Engineer: This site on the ribosome-associated translation inhibitor RaiA, from Cytophagia, mixes greasy side chains, strand backbone and charged helical residues. How does a minibinder cover the nonpolar parts while satisfying the polar ones?

Target: MKLIIESPKLDLRESTEEVVEQKFRKLEKLFDKIDKCEIVIKKEPKGLIDKFFVEAKLFVPGNVLFAKENADSFESAANEVALDLESQLRKYKDKLYEKRM

Starting binder: SIIEVTESETVELPNGKETTVYHYVIYFDEEGKNSVSLIANEDEDGDVDIFASKPDAEVEKEGDTYYLVYKGNRVELPSLAELEALQ

Predicted complex (target, then binder):
Amino acid sequence: MKLIIESPKLDLRESTEEVVEQKFRKLEKLFDKIDKCEIVIKKEPKGLIDKFFVEAKLFVPGNVLFAKENADSFESAANEVALDLESQLRKYKDKLYEKRM
Amino acid sequence: SIIEVTESETVELPNGKETTVYHYVIYFDEEGKNSVSLIANEDEDGDVDIFASKPDAEVEKEGDTYYLVYKGNRVELPSLAELEALQ
Repeated sequence: MKLIIESPKLDLRESTEEVVEQKFRKLEKLFDKIDKCEIVIKKEPKGLIDKFFVEAKLFVPGNVLFAKENADSFESAANEVALDLESQLRKYKDKLYEKRM
Repeated sequence: SIIEVTESETVELPNGKETTVYHYVIYFDEEGKNSVSLIANEDEDGDVDIFASKPDAEVEKEGDTYYLVYKGNRVELPSLAELEALQ
């Protein structure tokens, strides 16, 4: 699948970007007809600590799955988004195959 | 149980049509420790899709009404129109 990461006003370390990519690349193992995954990463100050926001759109045949999370790190937020999308994707696949039956 | 609409976005489907995806949370306790988030939208065929974010949470349809089944709870889910009104 095509994977696009946008991090406006933020320079990600290559190691962080690779970890985030790997979490979303695992979705390809669940479903081989994913068109693309668009990921937006933001960091915002919130009081004494930074909050890290990850949101993702997963484009599949006839639908768009969507999740967003915030956490105290990009890796944690990305992991939560990837898990949300995995759950949604499994349910989408079940519905898709039920309709074709 | 308590329903909180957290966000909606209008996105473009692969066929060029637009759909509004509603993201919302169902809370099962007053402390907010037990919750399930969901998305709801209309797909390219005009069918309502509701997908829960947890693997042990299931969405069931009875007539025109949808229910979330999670850890022994069964909760009626809002329609797309009700989600739009709640935001």

Analyst: It has to suit both the target's strands, around L65 and F66, and a helix running through D84, Q88, K91 and K95. All structures and outcomes here are computed, with no experimental support.

Engineer: What do the binder substitutions P14N, in a loop, and A52L, in strand 5, do together?

Analyst: They give a much poorer predicted binder, with no reliable placement on the target. P14 only grazes the target's D35 and V60, and A52 its S87, Q88 and K91. Leucine may crowd that helix, but either substitution could be responsible.

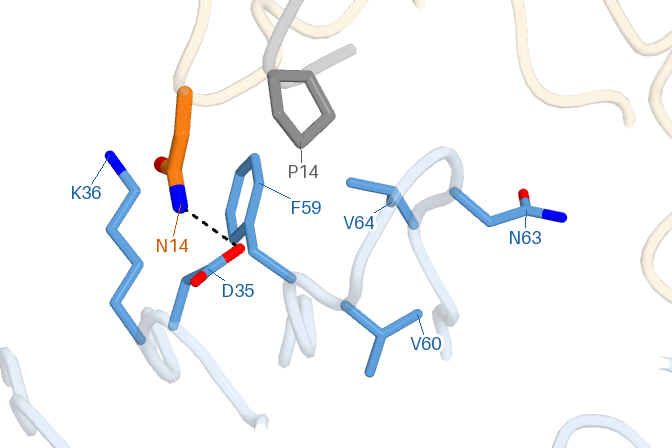
P14N near target D35 and V60, with the old side chain gray, the new orange and target residues blue. The close-ups each come from a single predicted structure, whose polar contacts are dashed; the description keeps to bonds found in a majority of the models.

Engineer: What about N41L, in strand 4?

Analyst: It is predicted to improve binding greatly, and becomes the working design. Asparagine hydrogen-bonds to target N63, whereas leucine merely brushes N63 and V64. Elsewhere, binder A52 settles against target K91 and binder S53 gains a hydrogen bond to Q88. The benefit may come from better overall seating, since leucine's own contacts explain little.

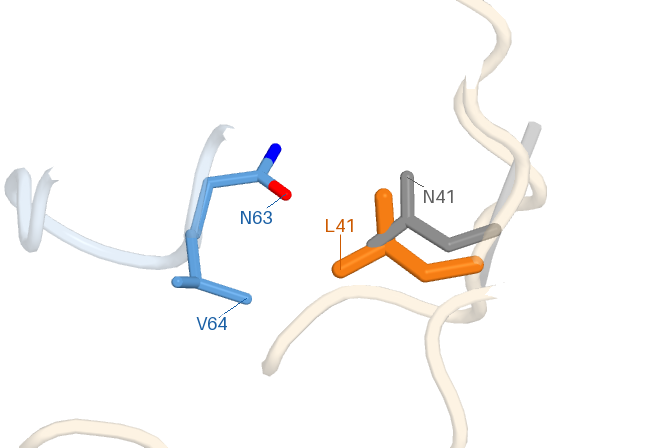
N41L beside target N63 and V64.

Engineer: And V11T in strand 2, with S53A in a loop?

Analyst: The pair is predicted to be very harmful, leaving no dependable pose. V11 rests on target V64, while S53 lies against D84 and hydrogen-bonds with S87 and Q88. Threonine puts a hydroxyl into a nonpolar contact and alanine removes one from a polar setting, so both are plausible causes.

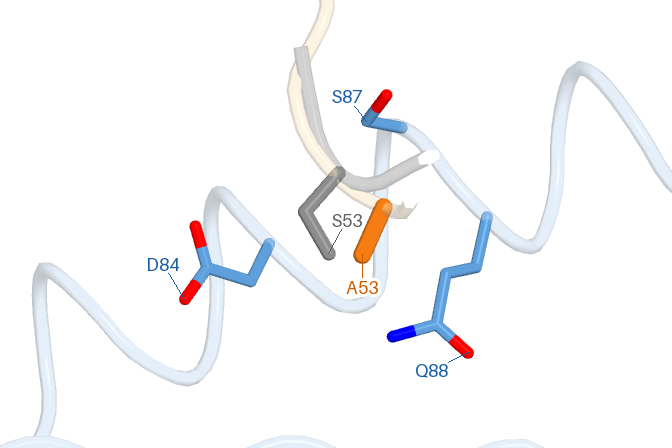
S53A with target D84, S87 and Q88.

Engineer: How does A52S fare?

Analyst: It is predicted to impair binding sharply. Serine keeps alanine's contact with target K91 and adds a backbone hydrogen bond to S87, so the contacts don't explain the loss.

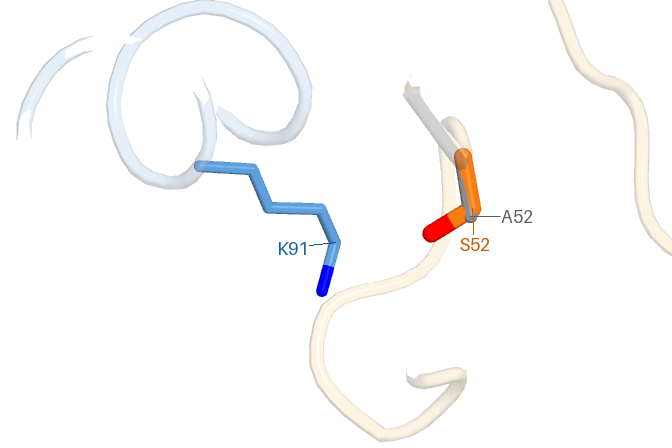
A52S beside target K91.

Engineer: What happens with I39F, in strand 4?

Analyst: That design is a far poorer predicted binder. Isoleucine touches target L65, F66 and Q88, but phenylalanine reaches F66 and A67 instead. Binder T6 and E7 also lose contacts with target K68, suggesting that the ring disturbs the fit beyond its own position.

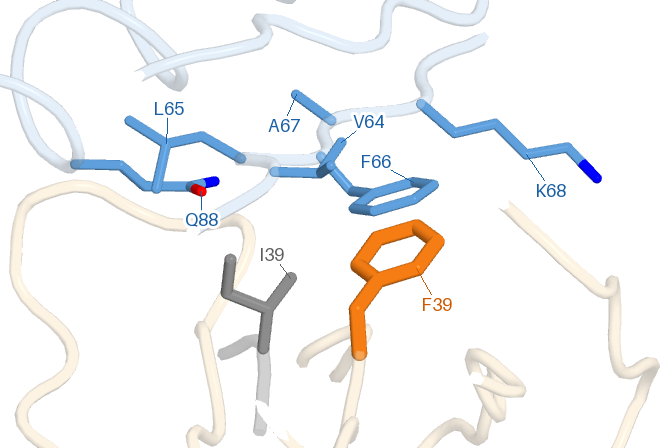
I39F among target L65, F66, A67 and Q88.

Engineer: And the loop substitution E7F?

Analyst: It is predicted to be very harmful. Both side chains lie against target F66 and K68, but only glutamate forms a salt bridge with K68. Losing that probably outweighs relief from the like charge of target E55. Binder D47 also loses its salt bridge to K99.

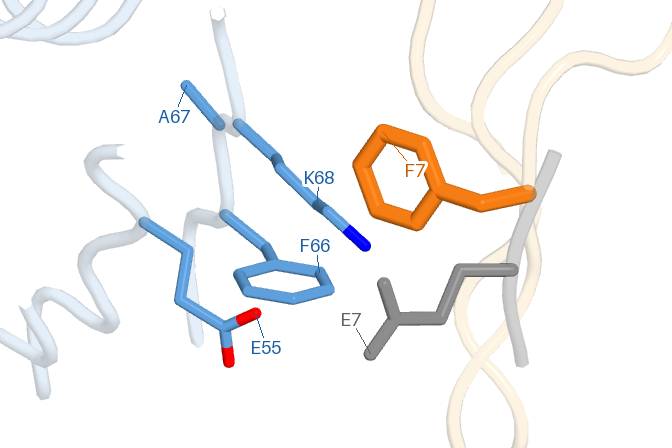
E7F near target E55, F66 and K68.

Engineer: What does S53Y do?

Analyst: Predicted binding is much weaker. Tyrosine still touches target D84 and Q88 and hydrogen-bonds to the F66 backbone, but serine's hydrogen bonds with S87 and Q88 disappear. Binder T6, E7 and V11 lose contacts too, so the larger side chain may shift the binder.

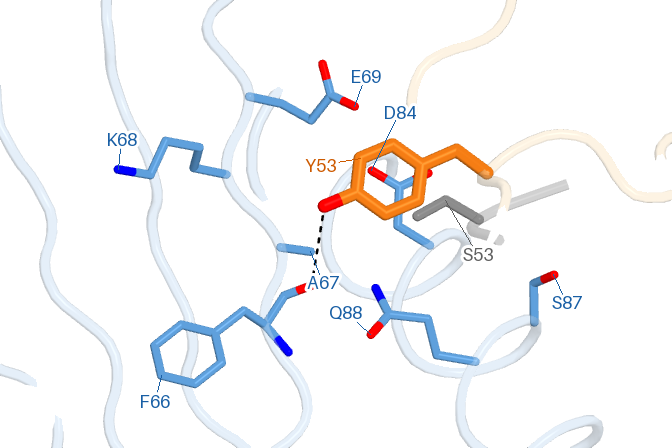
S53Y with target F66, D84, S87 and Q88.

Engineer: How about A52K?

Analyst: It is predicted to impair binding severely, and no trustworthy pose emerges. Alanine sits against target K91, where lysine would add bulk and a like charge. Since serine also fares badly, this spot may need something small and nonpolar.

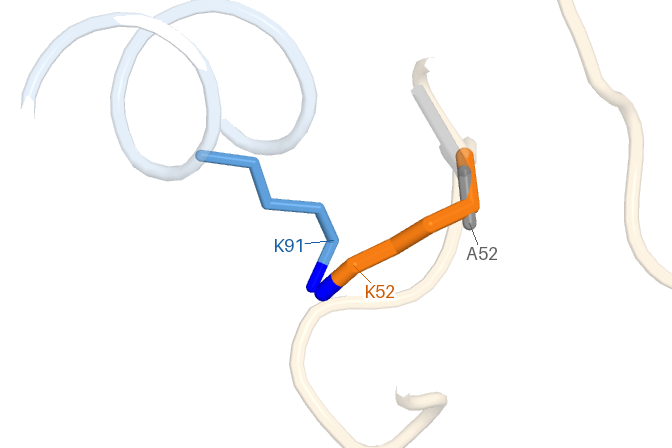
A52K beside target K91, with the variant laid onto the earlier design's pose.

Engineer: And E9D, in strand 2?

Analyst: This is a better predicted binder and becomes the working design. The shorter aspartate keeps the salt bridge to target K57, adds contact with V64 and no longer sits close to E55, which plausibly eases repulsion. The pose shifts as well: binder E4 pairs with target K68, and T6 trades its backbone hydrogen bond to K68 for contact with F66.

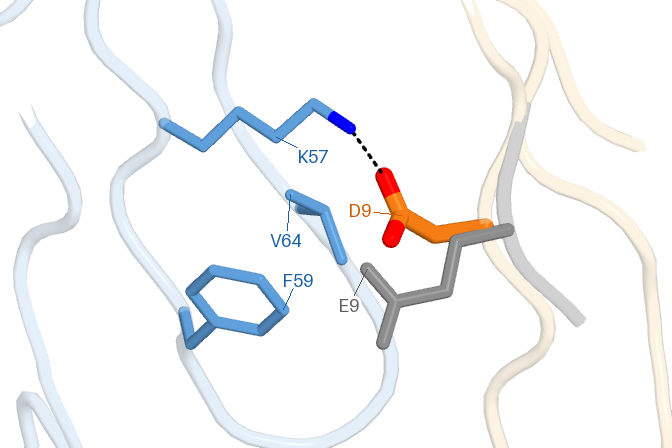
E9D near target K57, F59 and V64, with the old binder laid onto the new pose.

Engineer: What about V25I, in strand 3?

Analyst: It is predicted to be harmless, but isn't kept. Isoleucine retains valine's contact with target F66 and also reaches K68, with no evident benefit.

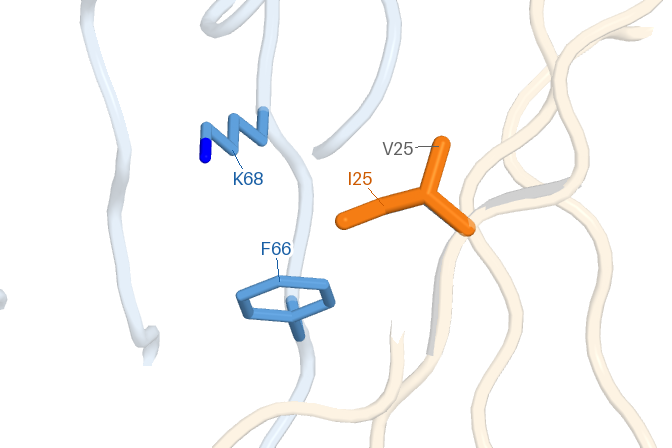
V25I beside target F66 and K68.

Engineer: And L38E, in strand 4?

Analyst: Predicted binding is essentially unchanged, so leucine stays. Either residue only skims target F66 and Q88, probably too lightly for the charge to matter.

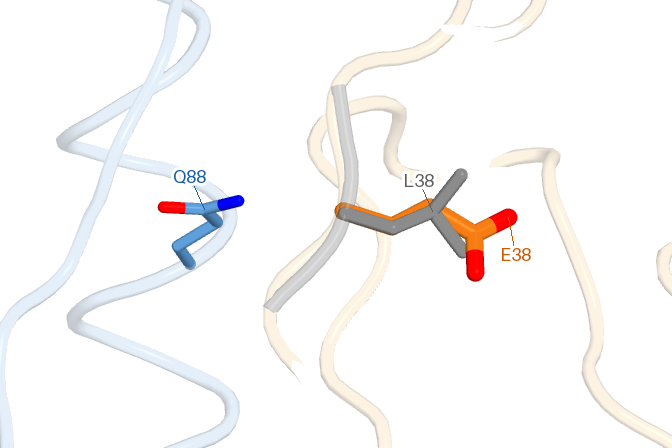
L38E near target Q88.

Engineer: What comes of D9E, together with Y27F in strand 3?

Analyst: They make a much poorer predicted binder. Glutamate still pairs with target K57 but again approaches E55, and the pose shifts, undoing the gains at binder E4 and T6. Y27 grazes target K68, while phenylalanine makes no steady contact. This fits the earlier preference for aspartate, though Y27F may contribute.

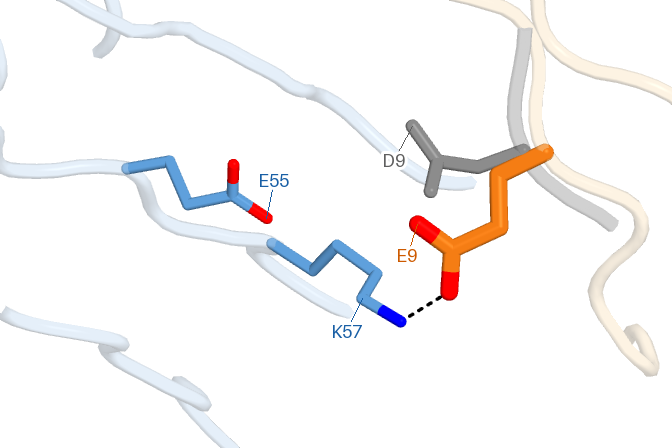
D9E near target E55 and K57, with the old binder laid onto the new pose.

Engineer: How do S35N and I39S, both in strand 4, fare?

Analyst: Together they are predicted to be helpful, and both enter the working design. S35 scarcely reaches target K68 and E69, whereas asparagine hydrogen-bonds to E69. At position 39, serine exchanges isoleucine's contacts with L65 and F66 for a hydrogen bond to the V64 backbone. Binder F51 gains contact with L65, while H23 loses its own bond to V64. Polar anchoring along the target strand may help, but neither substitution can be credited alone.

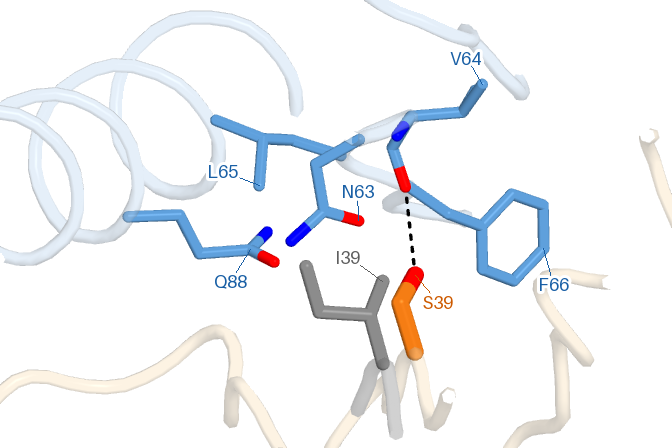
I39S beside target V64, L65 and F66.

Engineer: And S37P with S39N, in that same strand?

Analyst: They are predicted to impair binding greatly. Proline keeps serine's contacts with target F66 and A67 but loses the hydrogen bond to the K68 backbone. Asparagine touches L65 and F66 and bonds to Q88 instead of V64. Binder G32 and K33 also let go of N70. Proline may distort the strand, or asparagine may fit badly.

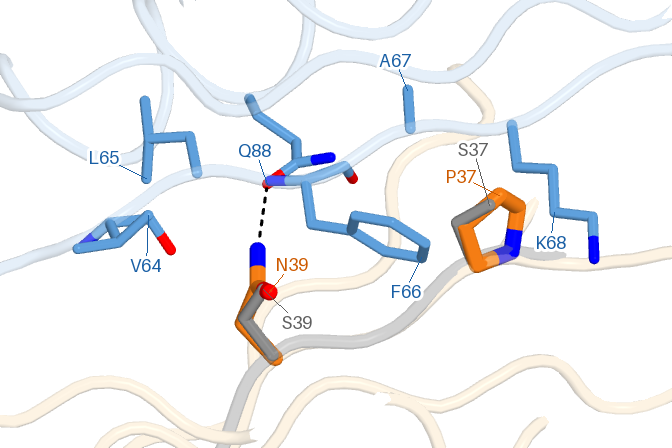
S37P and S39N along target V64, L65, F66, A67, K68 and Q88.

Engineer: What about the loop substitutions E31S and K33S?

Analyst: They are predicted to be harmless, and aren't carried forward. K33's hydrogen bond to the target's N70 backbone goes, and both serines only brush N70, as E31 does. These side chains seem peripheral.

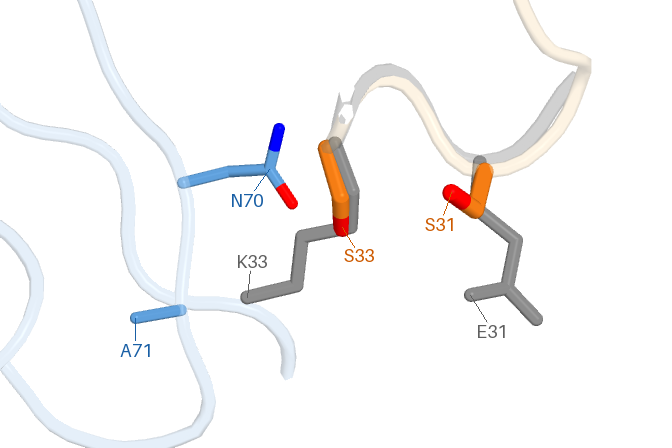
K33S and E31S near target N70 and A71.

Engineer: What does S37G do?

Analyst: It leaves predicted binding about level, so serine stays. Glycine gives up the contact with target A67 and the hydrogen bond to K68, and hardly meets F66. New contacts from binder V21, H23 and K33 may compensate. Losing the hydroxyl alone therefore seems unlikely to explain the proline design's result.

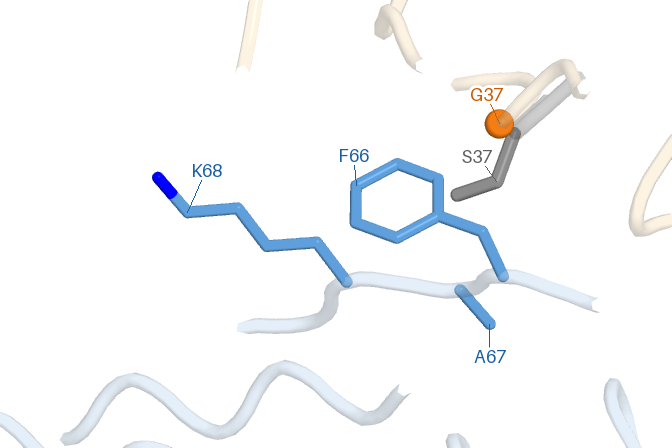
S37G beside target F66, A67 and K68.

Engineer: And K33T?

Analyst: It makes no appreciable predicted difference and isn't kept. Threonine only grazes target N70, again suggesting that lysine's hydrogen bond there is dispensable.

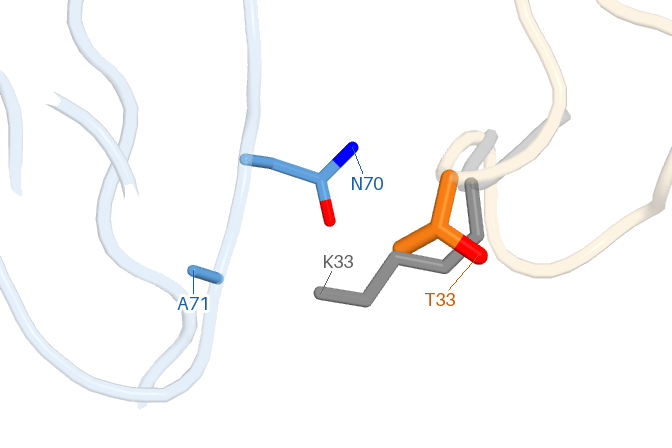
K33T near target N70 and A71.

Engineer: Which design comes out best overall?

Analyst: The one carrying E9D, S35N, I39S and N41L, a far better predicted binder than the start, with a confidently modelled interface.

Final binder: SIIEVTESDTVELPNGKETTVYHYVIYFDEEGKNNVSLSALEDEDGDVDIFASKPDAEVEKEGDTYYLVYKGNRVELPSLAELEALQ

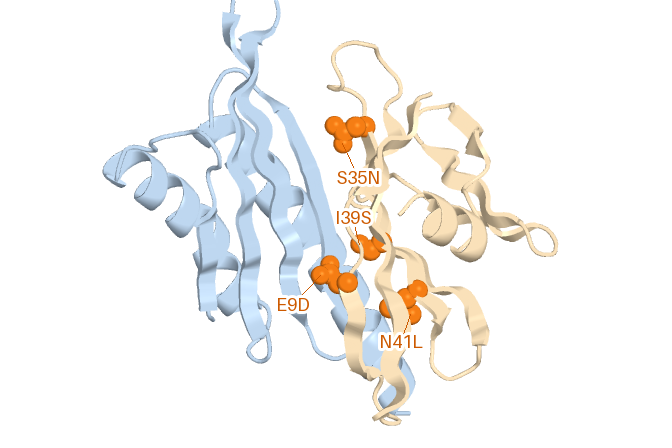
The whole final complex, target pale blue and binder pale orange, with side chains that differ from the start as orange spheres.

Engineer: So what does this target want from a binder?

Analyst: Along its strands, the predictions favor leucine at binder position 41 beside target N63, a short acid at 9 facing K57, and asparagine at 35 combined with serine at 39, bonding to E69 and the V64 backbone. Binder T6, H23 and V25 cover target F66. Against the helix, the predictions favor alanine at 52 and serine at 53. Nearby, binder F51 contacts L65, K91 and Y92, D49 pairs with K95, and K54 with E69 and D84, though none of these three is varied.

Binder positions 25, 31, 33 and 38 tolerate the substitutions tried, and 37 accepts glycine. The predictions argue against aromatic rings at 7, 39 and 53, against serine or lysine at 52 and, less certainly, against proline at 37.